# Shaping a minibinder against PTS Man IIA

The target, PTS Man IIA from Lactobacillaceae (possibly one domain of the full protein): MTKFLFVTHGHMATGVKSTLEIITGNCSKLTAIDAYVDSKNVVVAVKEYFDQLLDDEQLIMLSDIENGSANQLLYKYLSRPKTFLITGVNLPLLLQIILNDNSELTENDLKKAIEEAKNSIKLFKDYGTDDDDEGSFF

The starting binder, 69 residues long: SRERRRLERQYDRLREAMRRDLARTVRRVLRLAGRGRIEEARRLVRRYLKANRVGQARLDALAERIRAQ

In silico complex, binder last:
Amino acid sequence: MTKFLFVTHGHMATGVKSTLEIITGNCSKLTAIDAYVDSKNVVVAVKEYFDQLLDDEQLIMLSDIENGSANQLLYKYLSRPKTFLITGVNLPLLLQIILNDNSELTENDLKKAIEEAKNSIKLFKDYGTDDDDEGSFF
Amino acid sequence: SRERRRLERQYDRLREAMRRDLARTVRRVLRLAGRGRIEEARRLVRRYLKANRVGQARLDALAERIRAQ
């Protein structure tokens, strides 16, 4: 079984999990930890999470900012078997890996999910001028 | 062996088809959700997961046959 741990500065982790629960109806495989929002020490919370993992469970770790404190905290857990870390996540990435119901996600599975997620970021612009209002708002 | 390589190609084709189906499903789910059609998005997720169990079982069977080569 594959589980997911998302650690962020502020309420990003629980906010994104809330969106995923709305969309999918069940997001129990994703554990969200919001760092720096209350008195709970994120180092302790992450340690308690890992203490509860079963040895045969795969883990995909996710963090908000490359080289941020959440990413640095999780980096030391990469020595655990069947464990990956992805940073700079967005909603399409999370949806893709959470719905990927394979018995075990491979490095190639994750690389492809990342490419799809990068391609989901799009710029929209109203290219119309006031004289030529083709770019009406969406 | 030739048989092992044949099975590996079948495995790779099925896995890639399943990945494309997942990517397509995610885009549809997000489109539905973005339009406020939340229950339709949830039904699509449930339908996908049920169907995907069949595909996963086929992958597992191919993997077992490959190991036996």
């Amino acid at each position: 079984m594959t589980k997911f741990l998302f650690v962020t500065h502020g309420h990003m982790a629980t906010g994104v999990k809330s969106t995923l629960e709305i969309i999918t109806g069940n997001c129990s495989k994703l554990t969200a930890i919001d760092a720096y929002v209350d008195s709970k020490n994120v180092v302790v919370a992450v340690k308690e999470y890992f203490d509860q993992l079963l040895d045969d469970e795969q883990l995909i770790m996710l963090s908000d900012i490359e080289n941020g404190s959440a990413n640095q905290l999780l980096y030391k857990y990469l020595s655990r078997p069947k464990t990956f870390l992805i940073t700079g996540v967005n909603l399409p990435l999370l949806l893709q890996i959470i719905l990927n119901d394979n018995s075990e996600l491979t490095e190639n599975d994750l690389k492809k999910a990342i490419e799809e997620a990068k391609n989901s970021i799009k710029l929209f612009k109203d290219y119309g001028t006031d004289d030529d209002d083709e770019g009406s708002f969406f | 062996s030739r048989e092992r390589r044949r099975l590996e190609r079948q495995y790779d084709r099925l896995r890639e088809a399943m990945r494309r189906d997942l990517a397509r499903t995610v885009r549809r789910v997000l489109r539905l959700a973005g339009r406020g059609r939340i229950e339709e998005a949830r039904r699509l997720v449930r339908r996908y997961l049920k169907a995907n169990r069949v595909g996963q079982a086929r992958l597992d069977a191919l993997a077992e046959r490959i190991r036996a080569q």

All structures and changes in binding described here are computed, not measured.

The target site has a hydrophobic stretch that includes Ile22, Ile23, Pro92, Leu95 and Leu99. It also takes in a polar loop carrying Asp101 and Asn102, and a charged helix presenting Asp109, Lys112 and Glu116. The binder meets it with two helices. Both touch the hydrophobic stretch, while helix 1 also reaches the charged helix and helix 2 rests against the loop.

Each variant is compared with its parent, the best design so far, and its changes carry forward only if it improves on that parent.

## The hydrophobic center and its borders

Problem: Is L30K something I'd regret ordering, binding-wise?

Solution: Probably; predicted binding gets worse. Leu30, on binder helix 1, rests against target Pro92 and Leu95. Lysine keeps only Leu95, and the salt bridges from binder Glu16 and Arg27 disappear, although binder Tyr48 gains a hydrogen bond to the target's Leu99 backbone. A charged tip likely suits this nonpolar patch poorly.

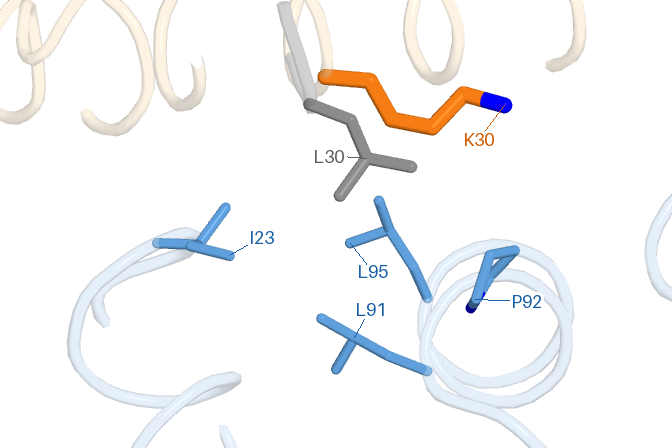
L30K beside target Ile23, Leu91, Pro92 and Leu95, with the old side chain gray, the new one orange and target residues blue. Dashes in these pictures mark polar contacts in a single prediction; the description keeps to bonds found in a majority of the models.

Problem: Does the A41L/V45M/N52L variant bind the target more tightly than the parent?

Solution: No; binding is predicted to be far weaker. On the parent's helix 2, Val45 sits against target Thr24 and Leu99, while Ala41 and Asn52 graze target Ile23 and Asp101, respectively. The variant cannot be placed reliably on the target. Extra bulk at 41 and 45 may crowd the interface, but no single change can be blamed.

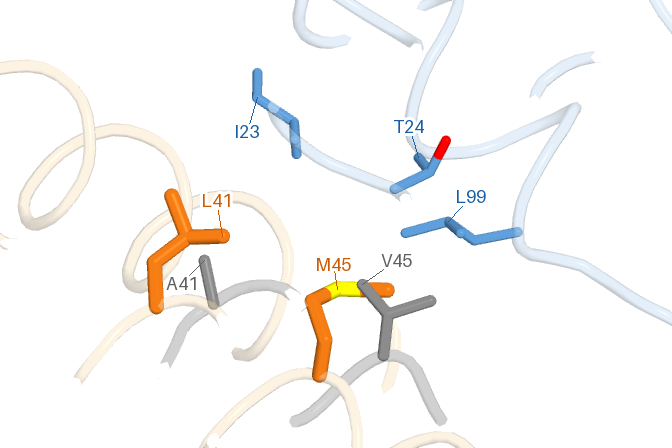
V45M and A41L with target Ile23, Thr24 and Leu99.

Problem: Hypothetically, would L22T/A23L/R53H make this binder worse or better at binding the target?

Solution: Neither, by prediction. Binder Thr22 gives up leucine's contacts with target Leu99 and Asn100 and only brushes Gln96. Meanwhile, binder Leu23 firms up a faint contact with target Glu116, and His53 on helix 2 adds a hydrogen bond to target Asn102. The gains and losses may cancel.

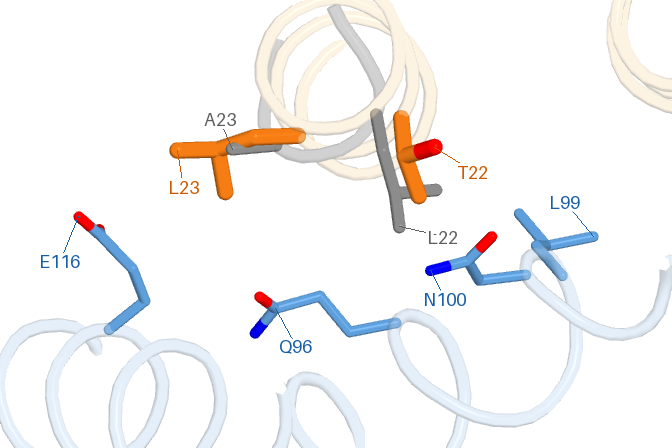
L22T and A23L with target Gln96, Leu99, Asn100 and Glu116.

Problem: What does R19M/L22V/A23D do to affinity for the target?

Solution: Computed affinity drops sharply. In the parent, Arg19 lies against target Lys112 despite their like charges, and Leu22 covers target Leu99 and Asn100. No dependable arrangement emerges for the variant. Binder Asp23 might repel target Glu116 just as the shorter Val22 offers less packing, though these effects cannot be separated.

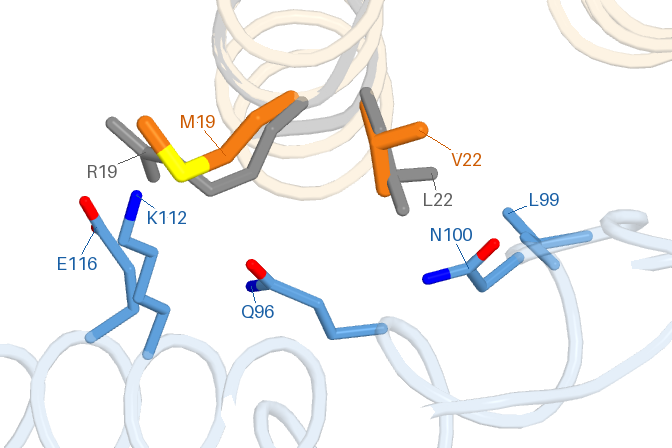
R19M and L22V, overlaid on the parent's pose, with target Gln96, Leu99, Asn100, Lys112 and Glu116.

Problem: Would I regret ordering V45Q?

Solution: Probably; modelled binding gets much worse. Binder Val45 nestles against target Thr24 and Leu99, and with glutamine there the binder's position becomes uncertain. The likely cost is putting a longer, polar side chain where a compact hydrophobic one fits.

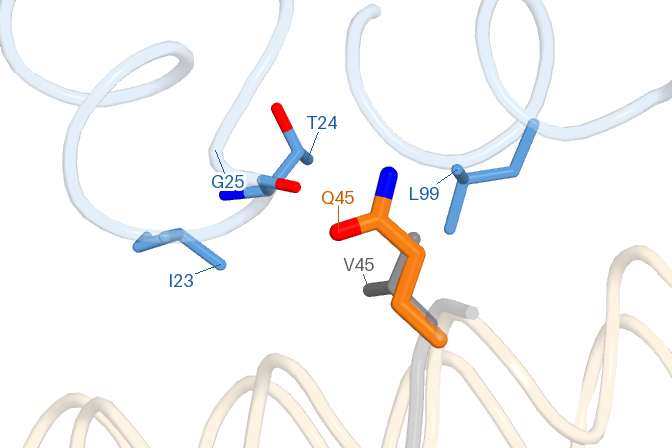
V45Q, overlaid on the parent's pose, with target Ile23, Thr24, Gly25 and Leu99.

## Along the two binder helices

Problem: Does R15Y/R27H/A41V bind more tightly than the parent?

Solution: No; predicted binding is weaker. The parent's Arg15 and Arg27 form salt bridges with target Asp109 and Glu116. Tyrosine and a mostly neutral histidine are poor substitutes for those charges, and binder Val41 adds bulk near target Ile23. Any of these could matter, and the variant's structure is too uncertain to tell.

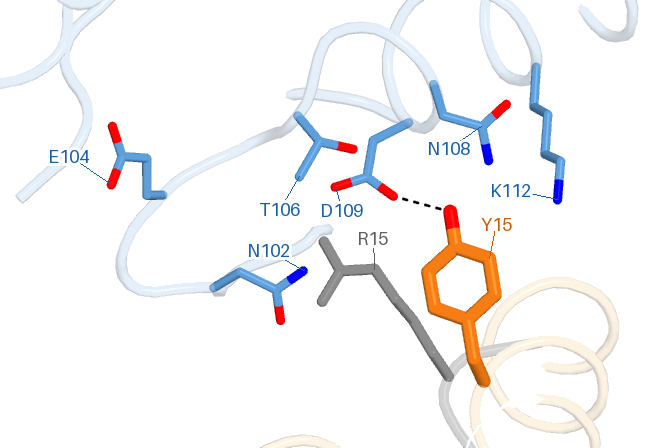
R15Y with target Asn102, Glu104, Thr106, Asn108, Asp109 and Lys112.

Problem: Would A23L/L49H/D60N make binding worse or better?

Solution: Neither, as computed. Binder Leu23 reaches target Gln96 and Glu116, where alanine only skims the latter. On helix 2, His49 trades leucine's contact with target Asp101 for one with Leu99, and position 60 makes no lasting contact either way. Here, extra packing brings no clear benefit.

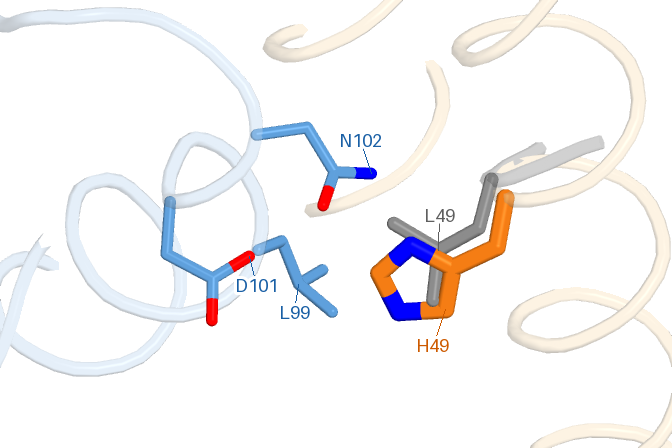
L49H with target Leu99, Asp101 and Asn102.

Problem: How does R27K affect affinity?

Solution: It has no discernible effect on predicted affinity. Binder Arg27's salt bridge to target Glu116 fades to a glancing contact with lysine, while binder Arg42 picks up target Thr24. That bridge seems dispensable, at least while a positive charge remains nearby.

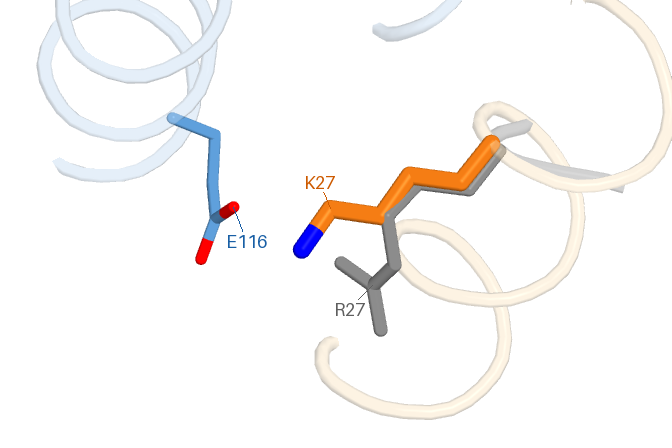
R27K with target Glu116.

Problem: Is V26W an order I'd regret?

Solution: Probably; binding is expected to get worse. Val26 on helix 1 fits against target Leu95 and Gln96, whereas the tryptophan variant has no trustworthy bound position. The large indole ring may simply lack room.

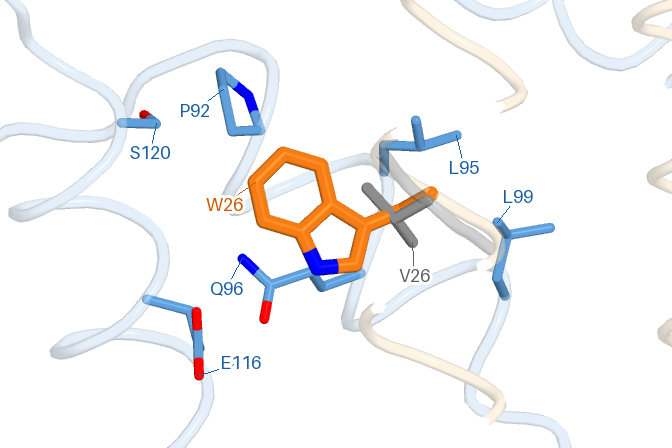
V26W with target Pro92, Leu95, Gln96, Leu99, Glu116 and Ser120.

Problem: Does A41S bind the target more tightly than the parent?

Solution: No, modelled binding is essentially unchanged. Binder Ala41 hardly meets target Ile23, while serine hydrogen-bonds to that residue's backbone. The new bond may only repay the cost of taking the hydroxyl out of water. The starting design remains the parent.

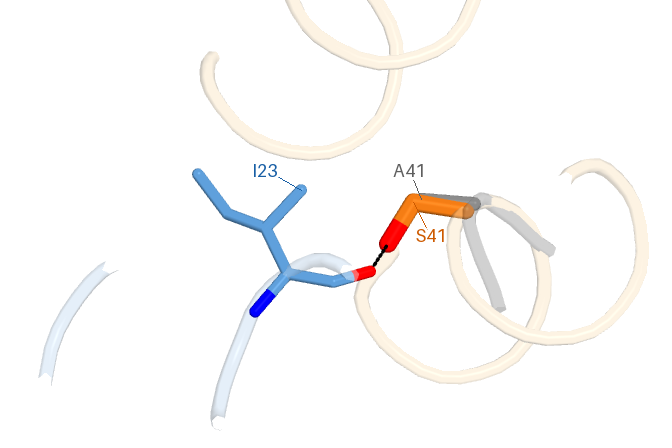
A41S with target Ile23.

Problem: Hypothetically, would L22Y make binding worse or better?

Solution: Worse, the prediction says. Binder Tyr22 keeps leucine's contact with target Asn100 and hydrogen-bonds to the target's Gln96 backbone, but loses Leu99. Binder Arg15 and Glu16 also lose their salt bridges, and Arg19 leaves target Lys112. Accommodating the ring may shift helix 1.

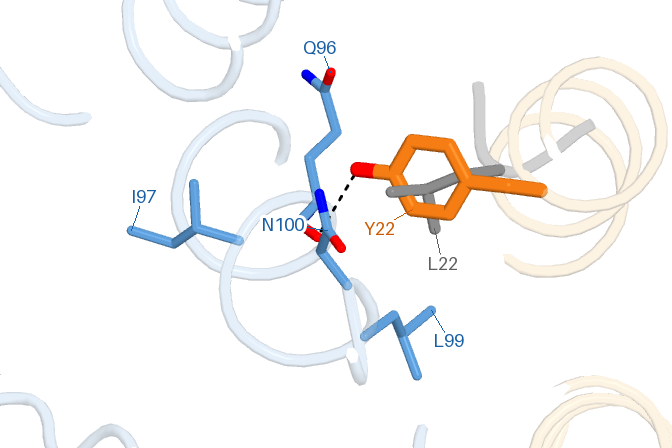
L22Y with target Gln96, Ile97, Leu99 and Asn100.

## The polar loop and charged helix

Problem: What is the effect of M18Q/A41S/Q56K on affinity?

Solution: Predicted affinity increases, and this variant becomes the parent. Binder Gln18 hydrogen-bonds to target Asn102, which methionine only brushes. Binder Lys56 keeps glutamine's contact with Asn102 and adds target Asp101, an acid that should suit its charge. Binder Ser41 again bonds to the target's Ile23 backbone.

Elsewhere, binder Arg19 gains target Asn108 and a salt bridge to Asp109, while binder Val29 loses its packing against target Leu95. Since A41S alone is neutral, the loop-facing changes probably contribute, but neither is isolated.

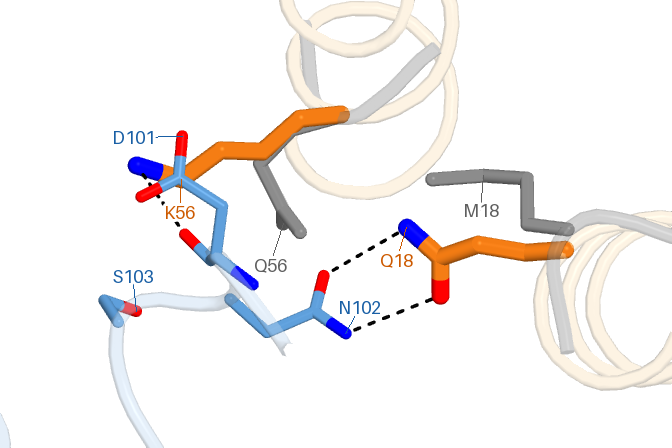
Q56K and M18Q with target Asp101, Asn102 and Ser103.

Problem: Binding-wise, would I regret ordering R47E/N52E/R65Q?

Solution: Probably; computed binding gets worse. On helix 2, positions 47 and 65 have no stable target contact before or after, and 52 only skims target Asp101. Yet binder Lys56 loses Asp101, and binder Arg19 and Ala23 lose target Asn108 and Glu116. All three changes make the binder more negative, which may be unwelcome near the target's acidic loop.

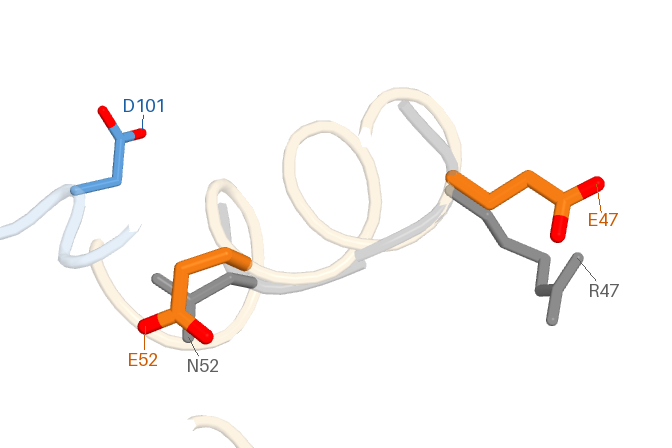
N52E and R47E with target Asp101.

Problem: Does R20E bind more tightly than the parent?

Solution: Yes, it is predicted to bind more tightly. Arg20 on helix 1 has no consistent partner, but glutamate forms a salt bridge with target Lys112, plausibly turning repulsion into attraction. Binder Arg19 also gains a hydrogen bond to target Thr106. R20E carries forward.

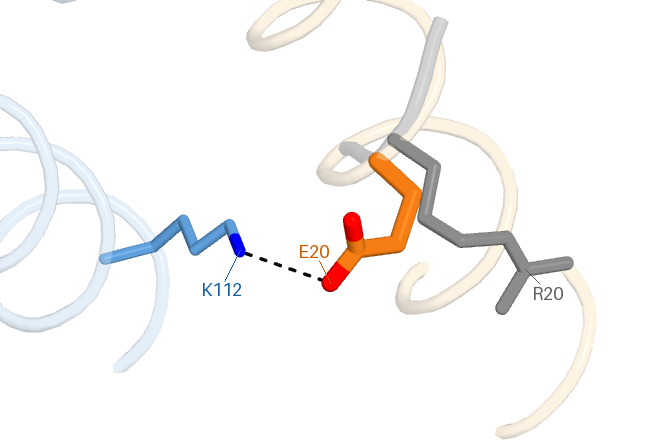
R20E with target Lys112.

Problem: Would R19L make this a worse binder or a better one?

Solution: Worse, as modelled. Binder Arg19 now hydrogen-bonds to target Thr106, pairs with Asp109 and lies against Asn108 and Lys112. Leucine retains only packing against Asp109, and binder Glu20 loses its salt bridge too. Arginine's reach and charged tip appear to support this whole network.

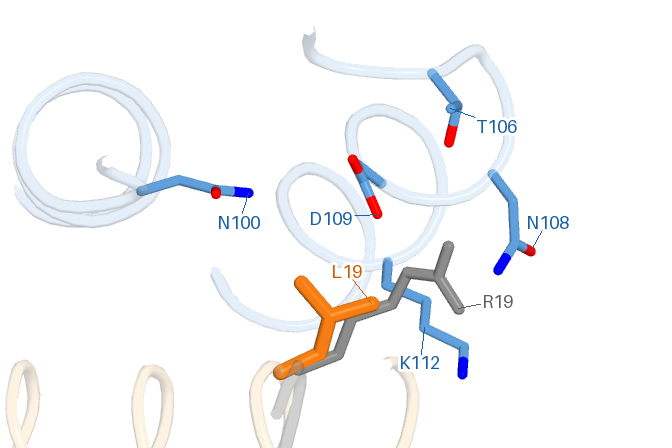
R19L with target Asn100, Thr106, Asn108, Asp109 and Lys112.

## From target Leu95 to the loop

Problem: How does V29I affect affinity for the target?

Solution: Computed affinity increases. In the parent, Val29 on helix 1 only grazes target Ile23. Isoleucine, one carbon larger, reaches target Leu95 and restores a contact the starting design has. It probably fills a small hydrophobic gap, and V29I joins the parent.

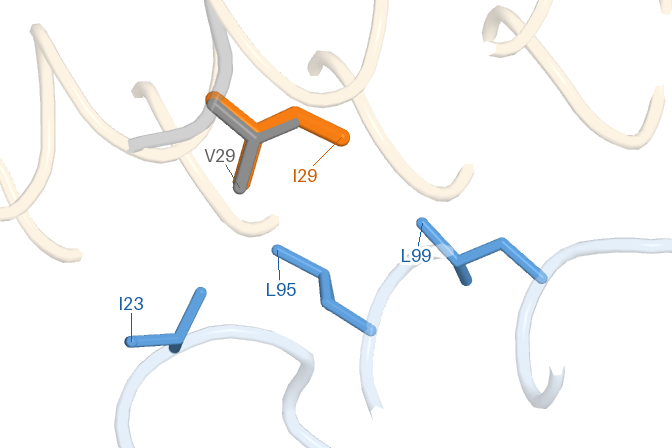
V29I with target Ile23, Leu95 and Leu99.

Problem: Is Q18M/R37E/K56R something I'd regret ordering?

Solution: Probably; predicted binding gets far worse. Binder Met18 cannot keep glutamine's hydrogen bond to target Asn102. Binder Arg56 gains a salt bridge and a backbone hydrogen bond with target Asp101 but leaves Asn102. Position 37, in the binder's loop, holds no lasting contact either way.

Binder Arg19 loses target Thr106 and Asn108, and binder Glu20 loses its salt bridge, even as neighboring Arg15 and Glu16 gain contacts. This mixed picture does not fully explain so large a drop.

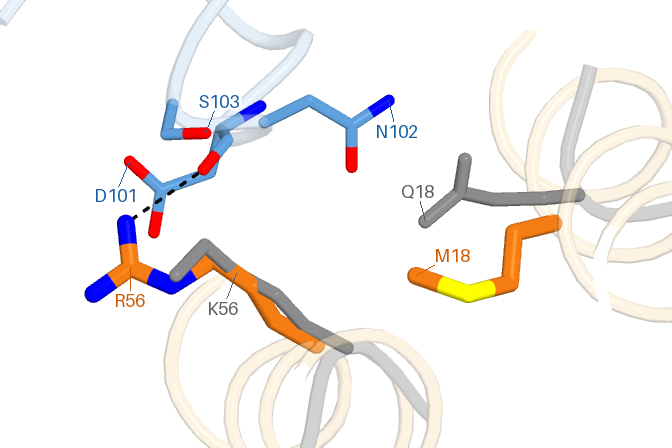
K56R and Q18M with target Asp101, Asn102 and Ser103.

## The whole interface

The best design carries M18Q/R20E/V29I/A41S/Q56K. It is predicted to bind far better than the starting design, and its interface is modelled with confidence.

Its sequence: SRERRRLERQYDRLREAQREDLARTVRRILRLAGRGRIEESRRLVRRYLKANRVGKARLDALAERIRAQ

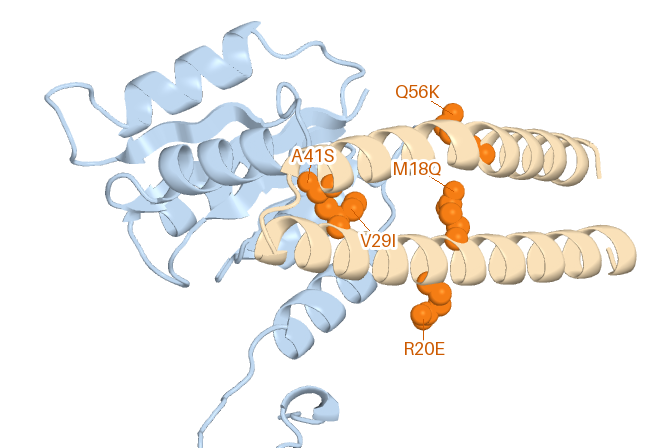
The final complex, with the target pale blue, the binder pale orange and side chains that differ from the start as orange spheres.

Against this target, the predictions favor a center of modestly sized aliphatic side chains. Binder Leu22, Val26, Ile29, Leu30 and Val45 cover the surface around target Leu95 and Leu99. A small extension at 29 helps, and threonine at 22 is tolerated alongside other changes. Large rings at 22 or 26, lysine at 30 and especially glutamine at 45 are disfavored. Position 41 accepts alanine or serine, while larger residues there appear only in losing combinations.

Around that center, the predictions favor locally matched polar partners: binder Arg19 for target Thr106 and Asp109, and binder Glu20 for target Lys112. Binder Gln18 and Lys56 appear to suit the target's Asp101 and Asn102, though their support comes only from combined changes. Binder position 27 takes arginine or lysine. The predictions argue against replacing Arg19 with leucine or making helix 2 broadly more negative, and they do not reward a new hydrogen bond that comes at the expense of the surrounding contacts.